This site on a DUF2384 domain-containing protein from Burkholderiales poses a mixed chemical problem. Aromatic and aliphatic side chains lie among charged groups and exposed loop backbone, so a binder must cover nonpolar surface without stranding polar atoms.

Target sequence: MKKASTTSTSTTRLRTSNSPSAVDRPSPYASAAQTNALLAGSLDARMARLEANDMLSTDMAADLVGTTPVMINAWVAKGRAIGLTQARRGFKLPRWQFEPALWDALPKLSKALGTTEGWALLAFLETPSGALHGLTPRQAIEQGHLARVVEVAVAESY

Starting design, a 66-residue minibinder: QEFAPLGPNERVTEASYRRRKRNYERKIKRLEKLNKGGDEDLMEEIVTARISLRYLIRGYKEQQQQ

The starting binder meets the target mainly through its second helix, helix 2. All structures and binding outcomes here are computational predictions, and none has been measured.

## Trial 1: G38S+R54K

With G38S+R54K, predicted affinity is essentially unchanged. Binder loop position 38 grazes target M71 as either glycine or serine. On helix 2, lysine keeps the charge of R54 and its marginal contact with target L64, though it no longer reaches F98. Neither edit is kept.

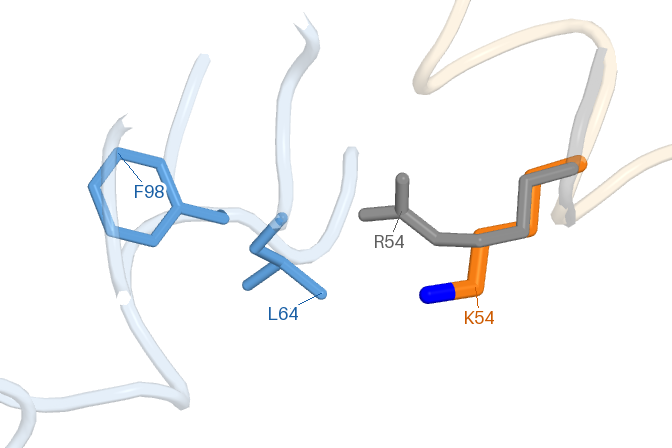
R54K beside target L64 and F98, with the old side chain gray, the new one orange and target residues blue. Only one of the repeated predictions is pictured each time, with dashes for its possible hydrogen bonds; only those that persist from model to model count as bonds in the text.

## Trial 2: R50M+Y55W

R50M+Y55W is predicted to diminish binding greatly and is discarded. In the starting helix 2, R50 hydrogen-bonds to the backbone of target V65 and G66, while Y55 rests on target E99 and P100. Methionine cannot donate those bonds, a plausible cost, but the variant has no reliable pose and either edit could be responsible.

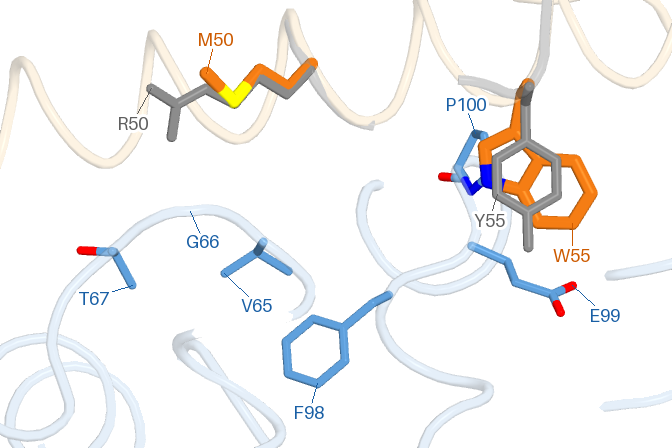
R50M+Y55W laid onto the earlier pose, near target V65, G66, E99 and P100.

## Trial 3: A4S+G7K

A4S+G7K leaves predicted affinity about level. Both positions lie in the binder's N-terminal loop and make no persistent target contact before or after, so the added hydroxyl and charge probably face solvent. The starting design remains the running best.

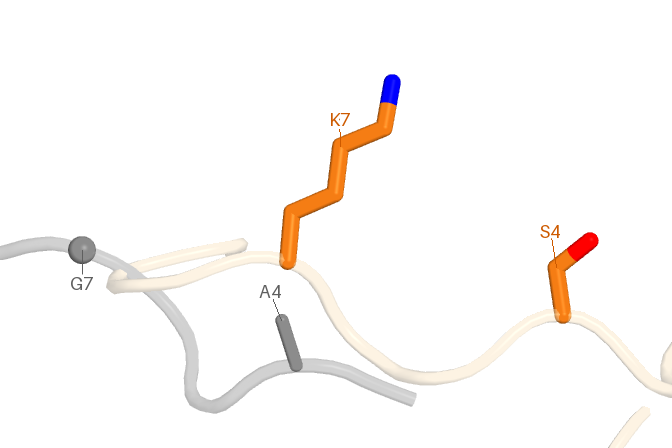
A4S+G7K, with the old binder laid onto the new pose and no target residue close enough to draw.

## Trial 4: F3E+R54M

Predicted affinity holds steady with F3E+R54M, which is not retained. Binder loop residue 3 gives up its packing on target P100, while M54 settles against target L64. Elsewhere, binder V47 and Y55 gain packing, but M43 leaves target T67, E40 loses its salt bridge to target K78, and R50 loses its bond to target V65. These changes may offset one another.

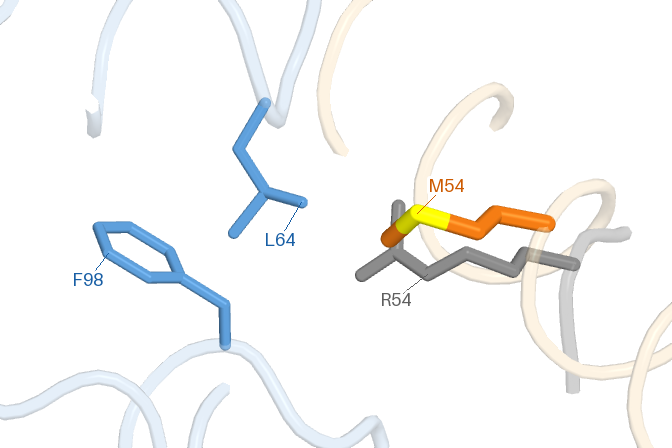
R54M with target L64 and F98.

## Trial 5: M43E+A49L

Predicted affinity increases with M43E+A49L, making this the running best. On helix 2, M43 packs against target T67, M71 and W75. Glutamate keeps the M71 contact and hydrogen-bonds to T67, plausibly a better match for that hydroxyl. Position 49 has no steady target contact, although leucine could act within the binder, so the credit cannot be divided. The gain comes despite the loss of binder E40's salt bridge and R50's packing on target G66.

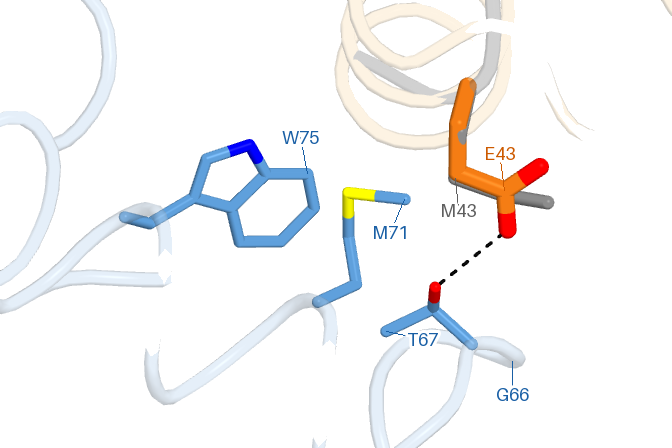
M43E among target G66, T67, M71 and W75.

## Trial 6: T13S+D41E

T13S+D41E has no appreciable effect on predicted affinity. These conservative edits, in a binder loop and helix 2 respectively, involve no lasting target contact. The salt bridge from binder E40 to target K78 returns without evident benefit, and the edits are dropped.

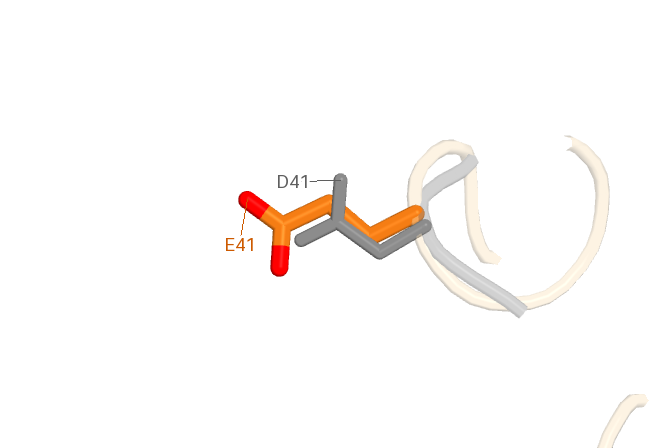
D41E, with no target residue near enough to draw.

## Trial 7: E44Q+R54V

Predicted affinity decreases sharply with E44Q+R54V, which is rejected. In the running best, binder E44 lies against target W75 and forms a salt bridge with R80, and binder R54 hydrogen-bonds to the backbone of target L64. Glutamine removes the charge, while valine removes the donor and suits a helix less well. Either could matter, and no dependable pose emerges to distinguish them.

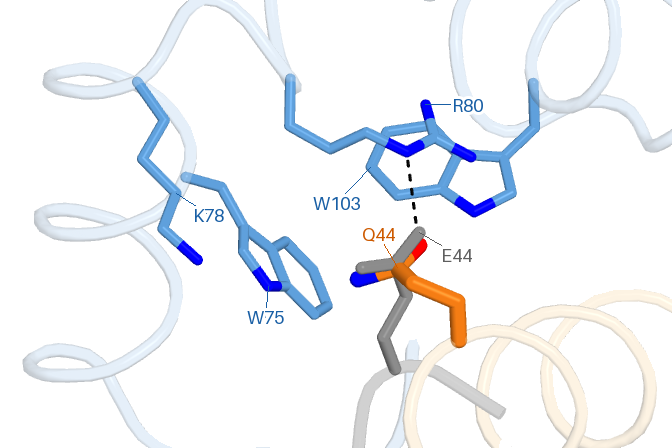
E44Q near target W75, K78, R80 and W103.

## Trial 8: E43M+T48S

E43M+T48S is predicted to diminish binding, so the running best stands. Restoring methionine at binder position 43 preserves packing on target M71 but forfeits the T67 hydrogen bond. One helical turn along, S48 still hydrogen-bonds to target W103 but, lacking threonine's methyl group, no longer packs against it. Both losses may contribute.

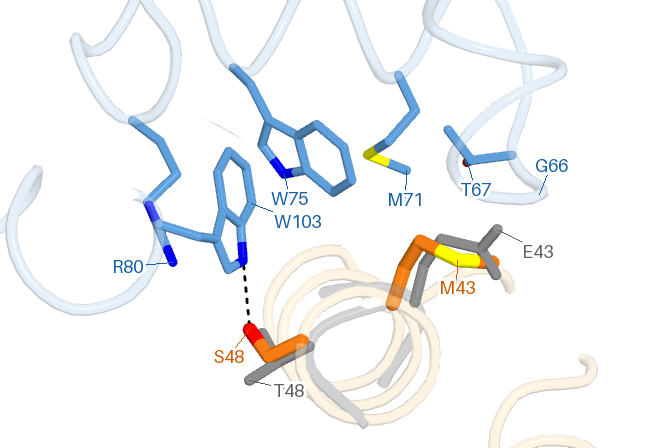
E43M+T48S with target T67, M71, W75 and W103.

## Trial 9: I51F+R58N

For I51F+R58N, predicted affinity decreases steeply, and neither edit is carried forward. Binder I51 sits at the center of the interface among target V65, F98, P100 and W103, whereas R58 has no stable contact. A rigid phenyl ring may fit this hydrophobic cluster poorly, though the variant yields no trustworthy pose to confirm that.

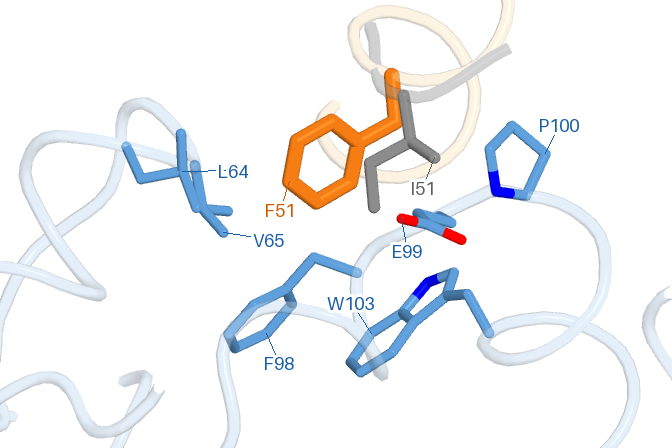
I51F amid target V65, F98, P100 and W103.

## Trial 10: E40W+Y55W

E40W+Y55W is predicted to boost binding greatly and becomes the running best. Near the start of helix 2, W40 extends the contact with target M71 to A74. Farther along, W55 covers target E99 and P100, where tyrosine in the preceding best reaches only P100. Binder R50 also regains its packing on target G66. The broad indoles plausibly bury more surface, but their separate effects are unresolved. Since Y55W also appears in trial 2, suspicion for that loss shifts toward R50M.

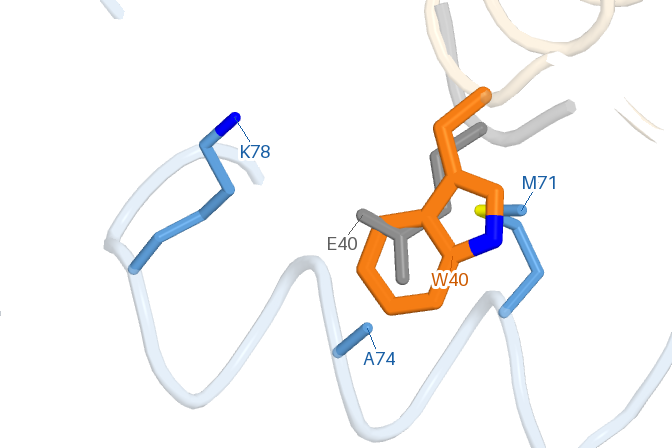
E40W beside target M71, A74 and K78.

## Trial 11: V47A+S52W

Predicted affinity stays about the same with V47A+S52W, and the pair is not kept. Shortening binder V47 sacrifices contact with target V65 and T67, leaving W75, and binder E44 slips off W75. Meanwhile W52, replacing a serine that only brushes target P100, packs on P100 and D104 and hydrogen-bonds to D104. New contact at the rim may compensate for thinner packing at the center.

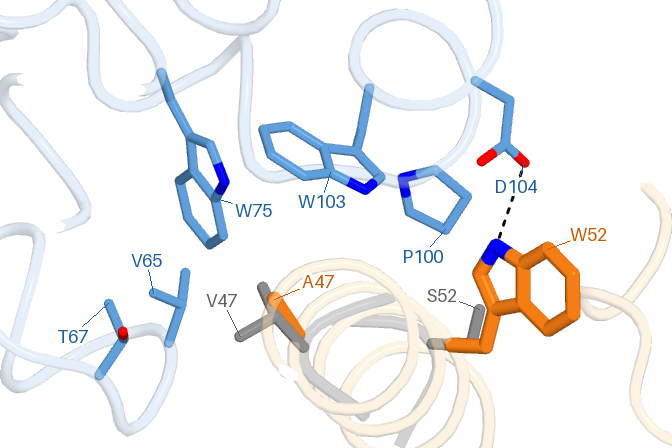
V47A+S52W with target V65, T67, W75, P100 and D104.

## Trial 12: E44L+I51F

E44L+I51F causes a large decrease in predicted affinity and is discarded. Binder L44 contacts target A74, W75 and K78 but cannot form the R80 salt bridge. F51 trades target E99 and P100 for W75, and the pose shifts. The binder's N-terminal loop gains contacts, but E43 and T48 lose their hydrogen bonds and V47 leaves target V65. Lost charge pairing and extra central bulk could each unseat the helix.

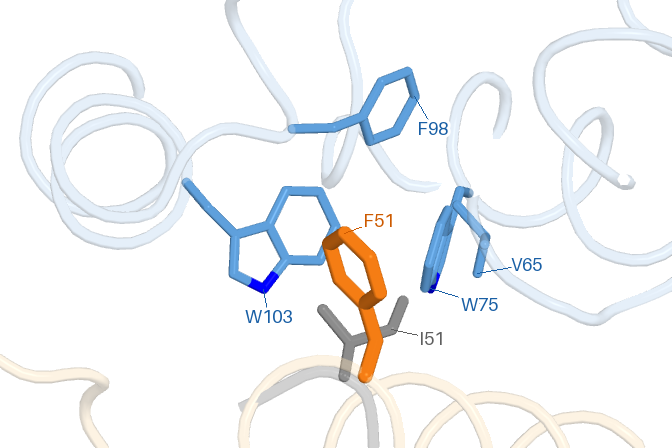
I51F with target V65, W75, F98 and W103, the old binder laid onto the new pose.

## Trial 13: E43Y+E44M

E43Y+E44M is predicted to diminish binding substantially, leaving the running best in place. Binder Y43 stays on target M71 but hydrogen-bonds to W75 instead of T67. M44 touches target R80 without pairing with its charge and loses W75. Binder W40 and R54 find new contacts, while V47 and R50 lose packing. Every variant that removes the charge at position 44 fares badly, suggesting that the salt bridge matters, although each carries a second edit.

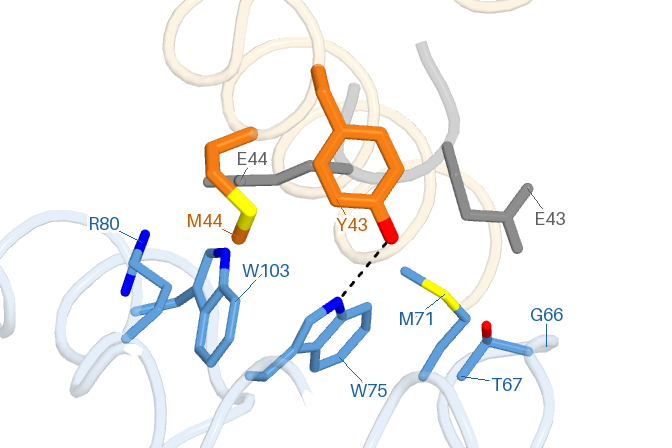
E43Y+E44M near target T67, M71, W75 and R80.

## Trial 14: P8K+W55Y

With P8K+W55Y, predicted affinity decreases markedly, and the variant is set aside. Binder loop position 8 loses only a glancing contact with target E142. Y55 retains target P100 but not E99, and a new hydrogen bond from binder R54 to the target F98 backbone does not compensate. The smaller ring is the likelier cause, though replacing proline could also alter the loop.

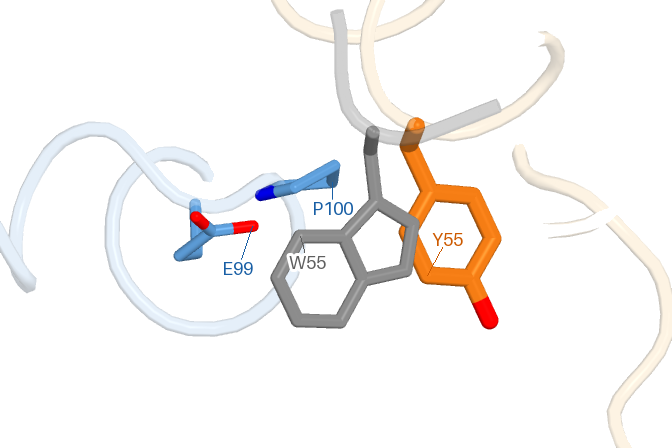
W55Y against target E99 and P100.

## Trial 15: T48S+R50Q

A large decrease in predicted affinity follows T48S+R50Q, which is not adopted. Serine removes the methyl group from binder T48, which packs on target W103. Glutamine is shorter than R50 and neutral, so it may be unable to keep the hydrogen bond to the target G66 backbone. No convincing pose is obtained, but the result echoes trial 2, which also replaces this arginine.

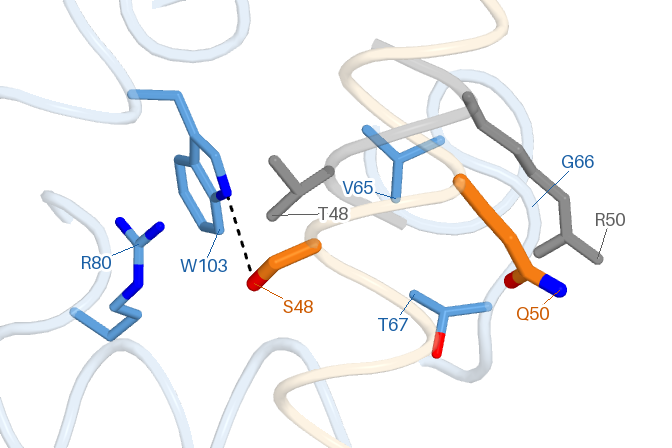
T48S+R50Q near target V65, G66 and W103.

## Trial 16: P8K+W40E

P8K+W40E is predicted to boost binding and becomes the running best. Binder K8, like proline, only skims target E142, and E40 keeps target M71 while giving up A74. These contacts do not explain the gain, although longer-range attraction of K8 to E142 or of E40 to target K78 is conceivable. The result suggests that W40 is dispensable and that position 55 largely accounts for trials 10 and 14.

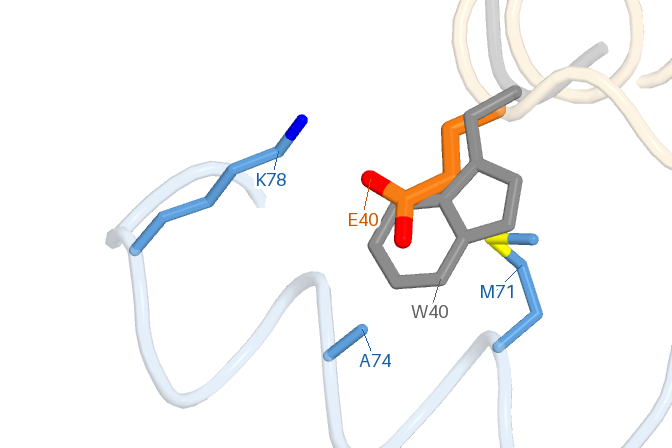
W40E beside target M71, A74 and K78.

## What the predictions favor

The best design overall comes from trial 16 and carries P8K+M43E+A49L+Y55W. Its interface is modelled with confidence, and its predicted affinity is far above that of the starting design.

Final sequence: QEFAPLGKNERVTEASYRRRKRNYERKIKRLEKLNKGGDEDLEEEIVTLRISLRWLIRGYKEQQQQ

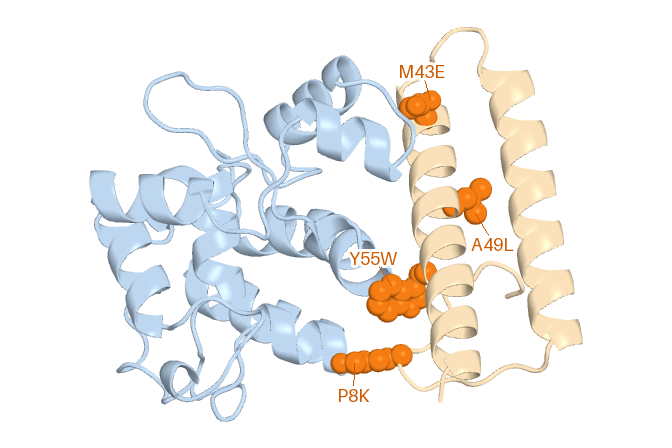
The final complex, with the target pale blue, the binder pale orange and side chains that differ from the start as orange spheres.

The predictions favor a helix with a close-fitting nonpolar center. Binder I51 supplies a branched aliphatic side chain to target V65, F98, P100 and W103, supported by V47 on V65 and W75. Binder T48 offers target W103 both a hydroxyl and a methyl group, and W55 spreads a broad ring over target E99 and P100.

Around this center, the favored side chains have specific polar partners: binder E43 with target T67, E44 with target R80, and R50 with the target G66 backbone. Binder positions 40 and 54 and the N-terminal loop appear more tolerant.

Because the edits come in pairs, these assignments remain inferences. On that evidence, the changes to avoid are phenylalanine at binder position 51, neutral residues at 44 or 50, serine at 48, and a return to tyrosine at 55.